Questions and answers on a nanobody against a bacterial acylphosphatase

The target is an acylphosphatase from the Patescibacteria group; the sequence may be one domain of a longer protein.

Target sequence: MVQQRLEATISGRVQMVMYRDFVQRYARKLGIAGWVQNNDDGTVTVVAVGDPETLKKFEFQLQKGSVGSRVDDVEASYSETKQAEKFYGFEIRF

Starting nanobody, numbered sequentially along the chain: EVQLVESGGGLVQPGGSLRLSCAASGYTVSTANNGWYRQAPGKGREFVAAILWDGDTDYADSVKGRFTISRDNSKNTVYLQMNSLRAEDTAVYYCAAWVELGVIRAYWGQGTQVTVSS

Folding the sequences together gives this model.
């Protein structure tokens, strides 16, 4: 299967609520590589590479969110993978 | 234009049942993830149930065994059957969908009130 790249921005009460830990756990469970990072404006960015069907299931988890979070919106886009972009698992970026 | 219109809310006694409907337009429900969230007074919006494009379902622990999500692709409609209702199920219930129209975004309905009171 051809891999795709998902980039998403998550809005709501999504910082300081274990959201990035939740995202990392599900990405690792699904075999997805990439990263998640808090943004200065209170949103969260996720970049993920994987099988398209698996990425769609992962995206659903981004909307569902951690128990302590309130996810108001997830803006997501899918694109081709970038050759220079290499990920060694799924990491939280600071 | 994506639109989600909820219906079926109301006042019901504890132990009773309601069926919520979400009529969708602007996309095909069988190609998207569709779900239900709820928001009680003074609380944040919480996940209730989802049915994914492939038919897989997911439920919050608090509603498992009592609520059933389903869809009717011929009517482009998503349902939430709510049984054994409790006072703590009182909330505004929102239909939600992930729809790809250039970019993938969440869309929300206006909400329908469910009140469980004796």
């Amino acid at each position: 299967m051809v891999q795709q790249r998902l980039e998403a921005t998550i809005s709501g009460r999504v910082q300081m609520v274990m959201y990035r830990d939740f995202v990392q756990r599900y990405a690792r469970k699904l075999g997805i590589a990439g990263w998640v990072q808090n943004n200065d404006d209170g949103t969260v960015t996720v970049v993920a590479v994987g099988d398209p069907e698996t990425l769609k299931k992962f995206e659903f988890q981004l909307q569902k969110g951690s128990v302590g979070s309130r996810v108001d919106d997830v803006e997501a886009s899918y694109s081709e993978t970038k050759q220079a972009e290499k990920f060694y698992g799924f990491e939280i970026r600071f | 234009e994506v639109q989600l219109v909820e219906s079926g809310g109301g006042l019901v006694q504890p132990g009773g049942s309601l069926r919520l409907s979400c009529a969708a337009s602007g996309y095909t429900v069988s190609t998207a993830n569709n779900g239900w969230y709820r928001q009680a007074p003074g609380k944040g919006r919480e996940f209730v149930a989802a049915i994914l494009w492939d038919g897989d379902t997911d439920y919050a622990d608090s509603v498992k065994g009592r609520f059933t999500i389903s869809r009717d692709n011929s009517k482009n409609t998503v349902y939430l059957q709510m049984n054994s209702l409790r006072a703590e199920d009182t909330a505004v219930y929102y239909c939600a969908a992930w729809v790809e129209l250039g970019v993938i975004r969440a869309y929300w309905g206006q909400g329908t009130q469910v009140t469980v009171s004796s």

Every structure and every effect on binding described here is a computer prediction, not a laboratory measurement.

1. Q: Residue 104 of the binder sits in CDR3, the third binding loop. In the first round, p.Ile104Thr replaces a greasy side chain with a smaller, more polar one. Is this mutation likely to be harmful to binding?

A: No, it is predicted to be beneficial, and Thr104 enters the working design. Ile104 rests against the target's Glu59 and Tyr78, while its backbone pairs with the backbone of Ala76. With Thr104 the side-chain contacts are gone and the backbone pairing is with Val74 instead. That is no obvious gain, so the contacts leave the improvement unexplained.

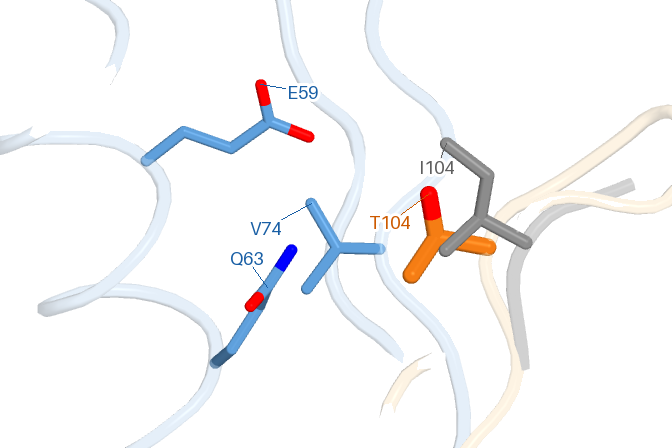
p.Ile104Thr, with the old binder laid onto the new pose: old side chain gray, new one orange, and target residues Glu59, Gln63 and Val74 blue. In every panel, a dashed line is a polar contact in that particular model; some don't hold up in repeat predictions, and the text doesn't count them.

2. Q: Residue 58 is in CDR2, facing the target's helix. The mutation p.Asp58Glu keeps the negative charge but lengthens the side chain. Does it improve binding, or is it a liability?

A: It improves predicted binding, and Glu58 is carried forward. Asp58 forms a salt bridge with the target's Lys64 and touches Phe60. Glu58 keeps the salt bridge and adds a hydrogen bond to Gln61, though the contact with Phe60 is no longer seen. The likely reason is reach: the longer acid can serve a second polar partner without giving up the lysine.

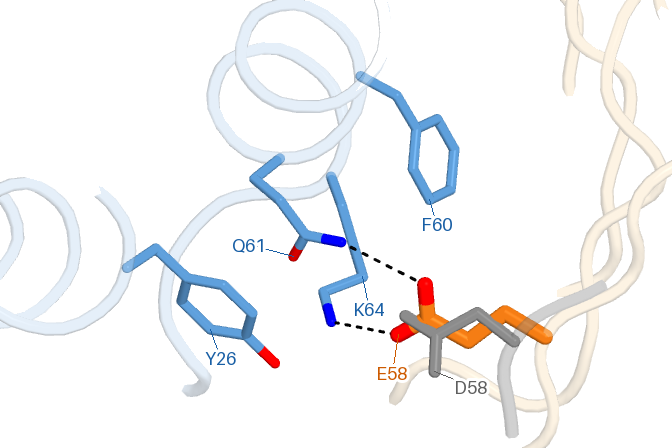
p.Asp58Glu, shown with target residues Tyr26, Phe60, Gln61 and Lys64.

3. Q: Residue 98 lies in CDR3, near the place where the target's helix meets its neighboring strand. The mutation p.Trp98Gln swaps a large aromatic ring for a smaller, polar side chain. Does the variant outperform the working design at binding?

A: No, it is predicted to underperform by a wide margin, so Trp98 stays. In the working design, Trp98 lies against the target's Gln63 and Val71. With Gln98 as the only change, the model finds no reliable placement for the binder, so there are no new contacts to read. Glutamine cannot replace the broad surface of tryptophan, which may be why the change fails in this version of the loop.

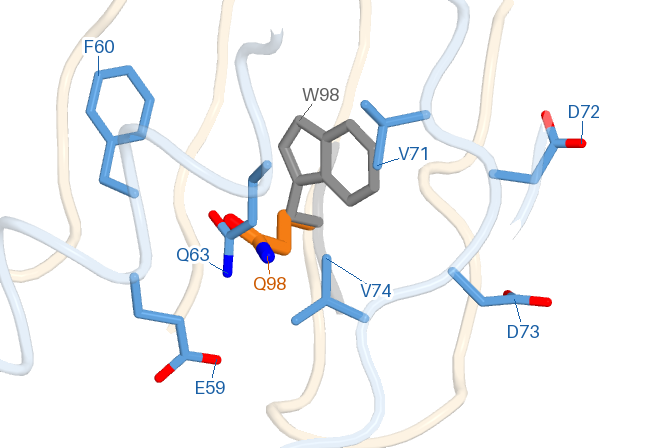
p.Trp98Gln, with the variant laid onto the earlier design's pose, and target residues Glu59, Phe60, Gln63, Val71, Asp72, Asp73 and Val74.

4. Q: Three CDR3 mutations are now made together: p.Trp98Gln, p.Val103Ile and p.Ala106Ser. True or false: this combination would cost the binder some of its binding to the target.

A: False; it is predicted to gain binding, by a large margin, and all three mutations join the working design. The side chain of Gln98 now hydrogen-bonds to the backbone of the target's Glu59 and Phe60, and it also touches Glu59 and Gln63. Ile103 keeps the contact with Glu75 that Val103 had. Ala106 paired through its backbone with Asp72; Ser106 pairs through its backbone with Asp73, and its side chain hydrogen-bonds to Gln63 and to the backbone of Val74.

The whole pose shifts as well. The backbone of Thr31 and the side chain of Asn33, both in CDR1, now hydrogen-bond to the backbone of Lys56. In exchange, Asn33 loses its contacts with Phe60 and Gln63, Tyr37 loses a hydrogen bond to the backbone of Lys64, and Arg45 comes near the like-charged Arg70. Small polar side chains probably suit the exposed backbone here. Since p.Trp98Gln alone did badly, the gain depends on its companions, but this round cannot say which one matters more.

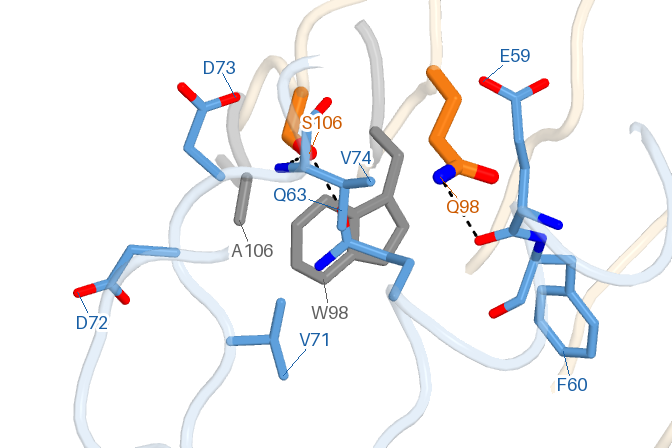
p.Trp98Gln and p.Ala106Ser, shown with target residues Glu59, Phe60, Gln63, Val71, Asp72, Asp73 and Val74.

5. Q: Position 104 comes up again, now within the altered CDR3. The mutation p.Thr104Val trades a polar side chain for a nonpolar one of similar size. Is it likely to be harmful to binding?

A: No, it is predicted to be about neutral, and the working design keeps Thr104. Thr104 touches the target's Ala76 and pairs with its backbone. Val104 does both and also touches Glu59, while the neighboring Gln98 loses its hydrogen bond to the backbone of Phe60. The similar size of the two side chains probably explains why so little changes.

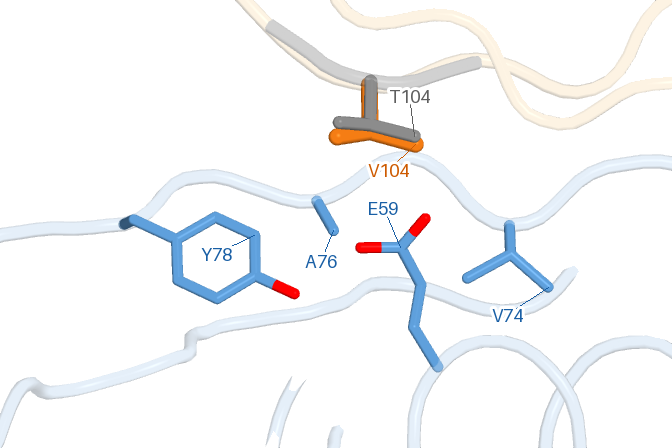
p.Thr104Val, shown with target residues Glu59, Val74, Ala76 and Tyr78.

6. Q: Residue 33 is in CDR1, close to the target's helix. The mutation p.Asn33Ser shortens the side chain but leaves it polar. Does it improve binding, or is it a liability?

A: It's a liability: predicted binding is plainly worse, and Asn33 stays. The side chain of Asn33 hydrogen-bonds to the backbone of the target's Lys56, whereas Ser33 makes no lasting contact with the target. The loss spreads, as the hydrogen bond from the backbone of Thr31 to Lys56 disappears and Gln98 lets go of Glu59 and the backbone of Phe60. A new contact between Thr104 and Glu59 does not make up for this. Serine is probably too short to do asparagine's job.

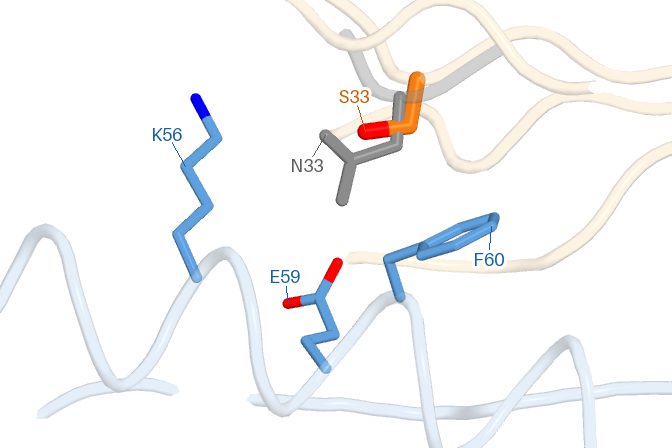
p.Asn33Ser, shown with target residues Lys56, Glu59 and Phe60.

7. Q: Residue 52 is in CDR2, over the target's helix. The mutation p.Leu52Lys puts a positive charge where there was a greasy side chain. Does the variant outperform the working design at binding?

A: No, it is predicted to underperform badly, and Leu52 is kept. Leu52 lies against the target's Phe60 and the side chain of Lys57. With Lys52 the model no longer places the binder reliably. A likely reason is that a second positive charge beside Lys57 is repelled.

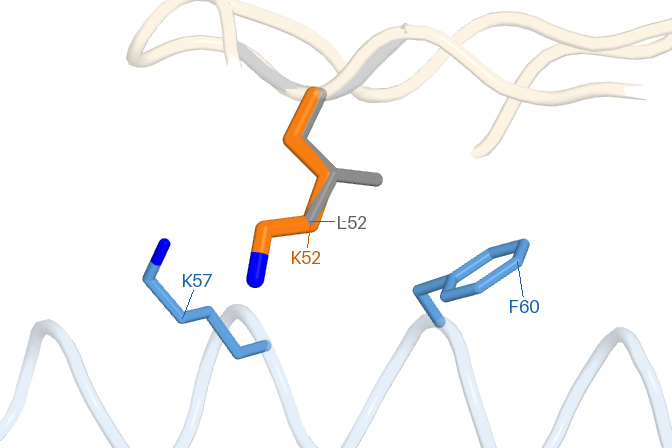
p.Leu52Lys, with the variant laid onto the earlier design's pose, and target residues Lys57 and Phe60.

8. Q: Residue 106, near the end of CDR3, faces the target's strand. The mutation p.Ser106Tyr replaces a very small side chain with a large aromatic one. True or false: it would cost the binder some of its binding to the target.

A: True; a large loss of binding is predicted, and Ser106 remains. Ser106 hydrogen-bonds to the target's Gln63 and the backbone of Val74, and its own backbone bonds to Asp73. None of this can be traced with Tyr106, because no dependable pose emerges. The bulk of tyrosine is the probable problem at a site where serine sits so close to the target.

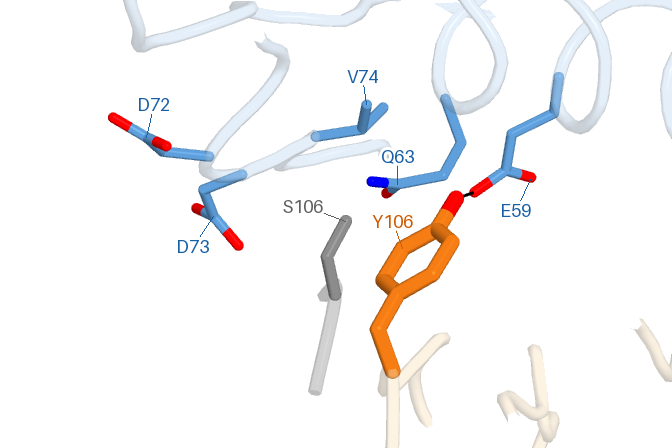
p.Ser106Tyr, shown with target residues Glu59, Gln63, Asp72, Asp73 and Val74.

9. Q: Back in CDR2, p.Leu52Ile exchanges one greasy side chain for another of equal size but different branching. Is this mutation likely to be harmful to binding?

A: Yes, it is predicted to be harmful, though less drastically than lysine at the same position, and Leu52 stays. Ile52 touches the same two target residues as Leu52, Lys57 and Phe60. The listed contacts therefore do not explain the drop; a poorer fit of the differently branched side chain is only a possibility.

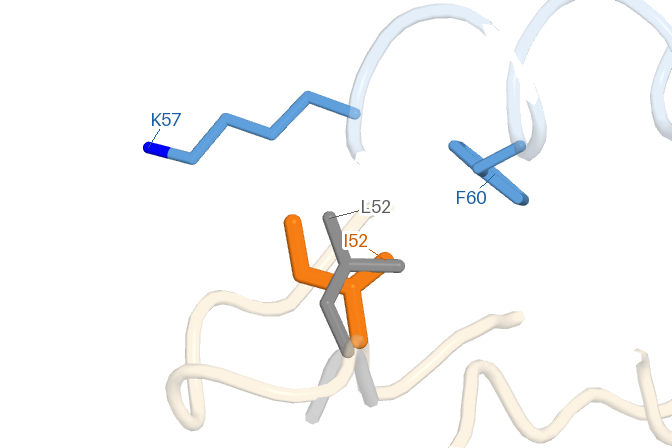
p.Leu52Ile, shown with target residues Lys57 and Phe60.

10. Q: At position 104 in CDR3, p.Thr104Trp brings in the largest of the natural side chains. Does it improve binding, or is it a liability?

A: It's a liability, with much weaker binding predicted, so Thr104 is retained. Thr104 sits against the target's Ala76 and pairs with its backbone. For Trp104 the model gives no trustworthy pose, and so no contacts to compare. Size is the likely obstacle, since valine was tolerated here.

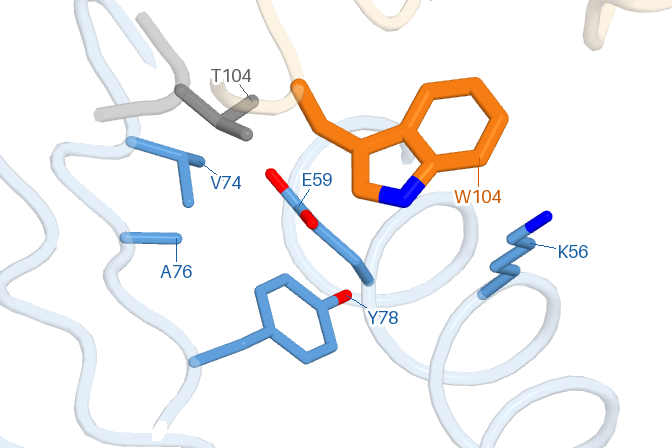
p.Thr104Trp, shown with target residues Lys56, Glu59, Val74, Ala76 and Tyr78.

11. Q: At position 106, p.Ser106Asn makes the side chain somewhat larger while keeping it polar and uncharged. Does the variant outperform the working design at binding?

A: No, it is predicted to underperform, plainly but not disastrously, and Ser106 stays. Asn106 keeps the hydrogen bond to the target's Gln63, the backbone bond to Asp73 and the contact with Asp73. It merely touches Val74, where the side chain of Ser106 hydrogen-bonds to the backbone. Thr104 gains a hydrogen bond and a contact with Glu59, yet the prediction still falls. The lost bond at Val74 may be the reason.

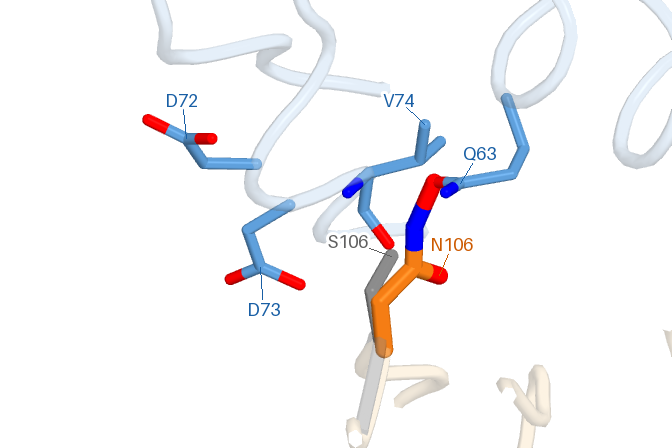
p.Ser106Asn, shown with target residues Gln63, Asp72, Asp73 and Val74.

12. Q: The mutation p.Thr104Ile restores the starting residue at position 104, but within the altered CDR3. True or false: it would cost the binder some of its binding to the target.

A: False; binding is predicted to be retained at about the same level, and with no gain to justify a change, Thr104 stays. Ile104 keeps the backbone pairing and the contact with the target's Ala76, and adds one with Tyr78. The extra greasy contact brings no visible benefit, perhaps because it is offset by the loss of a polar side chain.

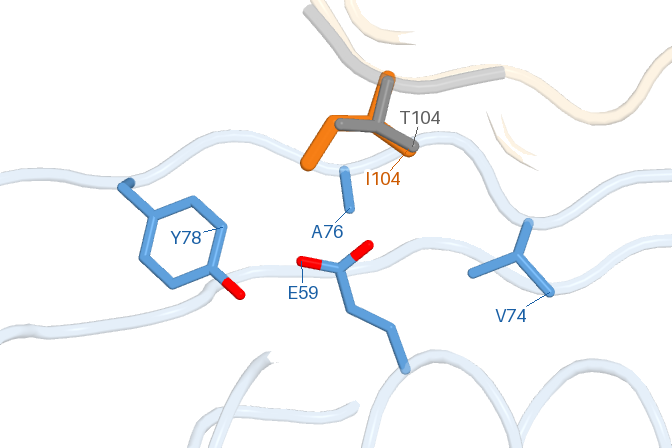
p.Thr104Ile, shown with target residues Glu59, Val74, Ala76 and Tyr78.

13. Q: The mutation p.Gln98Trp returns the original tryptophan to position 98 while leaving Ile103 and Ser106 in place. Is it likely to be harmful to binding?

A: Yes, it is predicted to be very harmful, and Gln98 stays. Gln98 hydrogen-bonds to the backbone of the target's Glu59 and Phe60; Trp98 only lies against Gln63. The CDR1 bonds from Thr31 and Asn33 to Lys56 vanish too, as does Thr104's contact with Ala76, although Tyr37 regains its bond to the backbone of Lys64. Tryptophan probably cannot replace glutamine's polar bonds here. In this loop, then, glutamine itself matters.

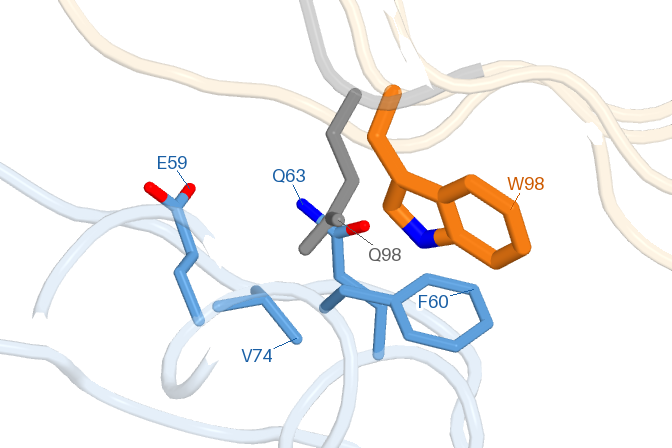
p.Gln98Trp, shown with target residues Glu59, Phe60, Gln63 and Val74.

14. Q: Three mutations are made together: p.Ala50Ile and p.Trp53Asp in CDR2, and p.Arg105Glu in CDR3. Do they improve binding, or are they a liability?

A: They're a liability as a set, with a large predicted loss, and none is adopted. Ala50 touches the target's Phe60. Trp53 lies across Glu53, Lys56 and Lys57. Arg105 forms a salt bridge with Asp73 and also touches Glu75. The triple variant has no reliable pose. Turning Arg105 into an acid would set it against two acids of the target, a plausible cause, but no single mutation can be blamed from this round.

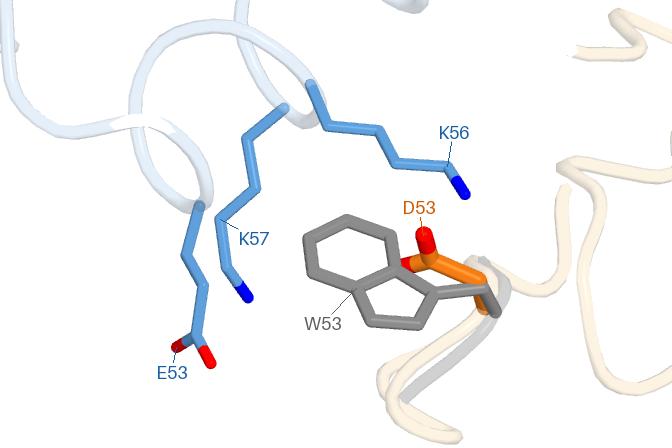
p.Trp53Asp, with the variant laid onto the earlier design's pose, and target residues Glu53, Lys56 and Lys57.

15. Q: At position 106, p.Ser106Asp introduces a negative charge on a side chain only slightly larger than serine. Does the variant outperform the working design at binding?

A: No, it is predicted to underperform severely, and Ser106 is kept. Its hydrogen bonds to the target's Gln63, Asp73 and Val74 have no counterpart to examine, since Asp106 yields no reliable pose. Repulsion between the new acid and the target's Asp73 is the likely reason; asparagine, similar in size but uncharged, did less damage.

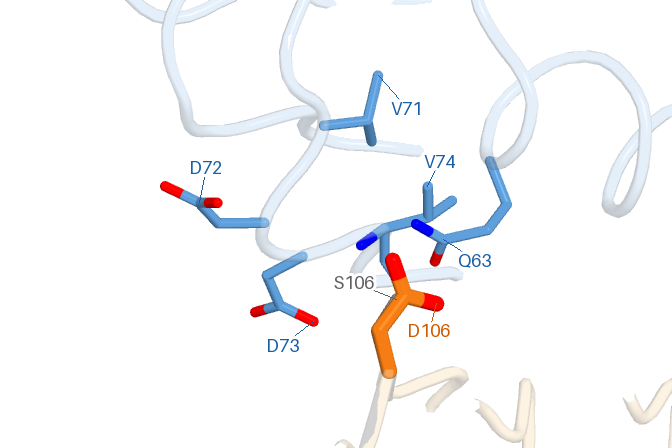
p.Ser106Asp, with the variant laid onto the earlier design's pose, and target residues Gln63, Val71, Asp72, Asp73 and Val74.

16. Q: At position 52 in CDR2, p.Leu52Phe keeps the side chain greasy but makes it larger and aromatic. True or false: it would cost the binder some of its binding to the target.

A: True; a large loss of binding is predicted, and Leu52 stays. Leu52 touches the target's Lys57 and Phe60, while Phe52 gives no pose that can be relied on. The added size may be more than this spot allows.

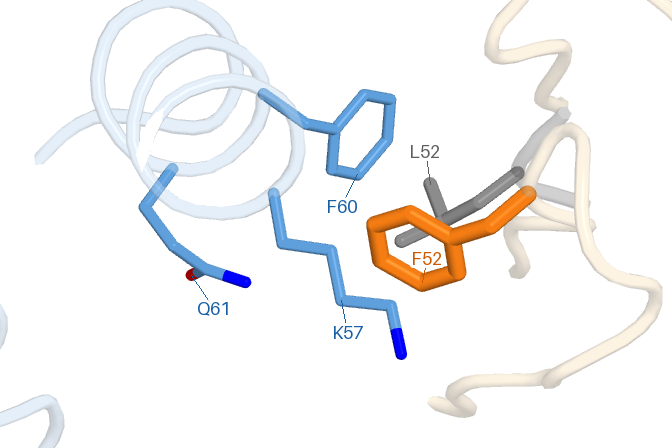
p.Leu52Phe, shown with target residues Lys57, Phe60 and Gln61.

Q: Which design is the overall best?

A: It is the working design reached in round 4, carrying Glu58, Gln98, Ile103, Thr104 and Ser106. It is predicted to bind far better than the starting nanobody.

Final sequence: EVQLVESGGGLVQPGGSLRLSCAASGYTVSTANNGWYRQAPGKGREFVAAILWDGDTEYADSVKGRFTISRDNSKNTVYLQMNSLRAEDTAVYYCAAQVELGITRSYWGQGTQVTVSS

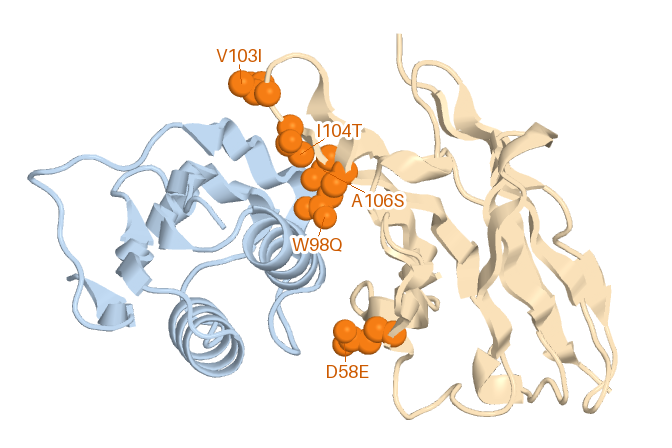
The whole final complex, target pale blue and binder pale orange, with the side chains that differ from the start as orange spheres.

Q: What does this target want from a binder?

A: The predictions favor a binder that matches two neighboring surfaces: a helix rich in lysine, with Phe60 exposed, and a strand rich in acids.

Over the helix, they favor leucine at position 52; isoleucine is worse, and phenylalanine and lysine much worse. Acids suit the lysines: Asp54 and Asp56 both pair with Lys57, and at position 58 glutamate is favored over aspartate. Asn33 earns its place by bonding to the backbone of Lys56, which serine fails to do. Ala50 and Trp53 also touch the helix, but they were changed only in a group, so their individual worth is unsettled.

Where helix and strand meet, position 98 favors glutamine, provided the rest of CDR3 suits it: it failed alone, and succeeded alongside Ile103 and Ser106. Position 106 favors a small, uncharged, polar side chain. Serine is best of those tried, asparagine is weaker, and tyrosine and aspartate are to be avoided.

Along the strand, position 104 works mainly through its backbone. Threonine, valine and isoleucine are about equal there in the final loop, but tryptophan is not tolerated. Arg105 suits the acids Asp73 and Glu75, and a negative charge facing them looks unwise, though that was tested only alongside other mutations.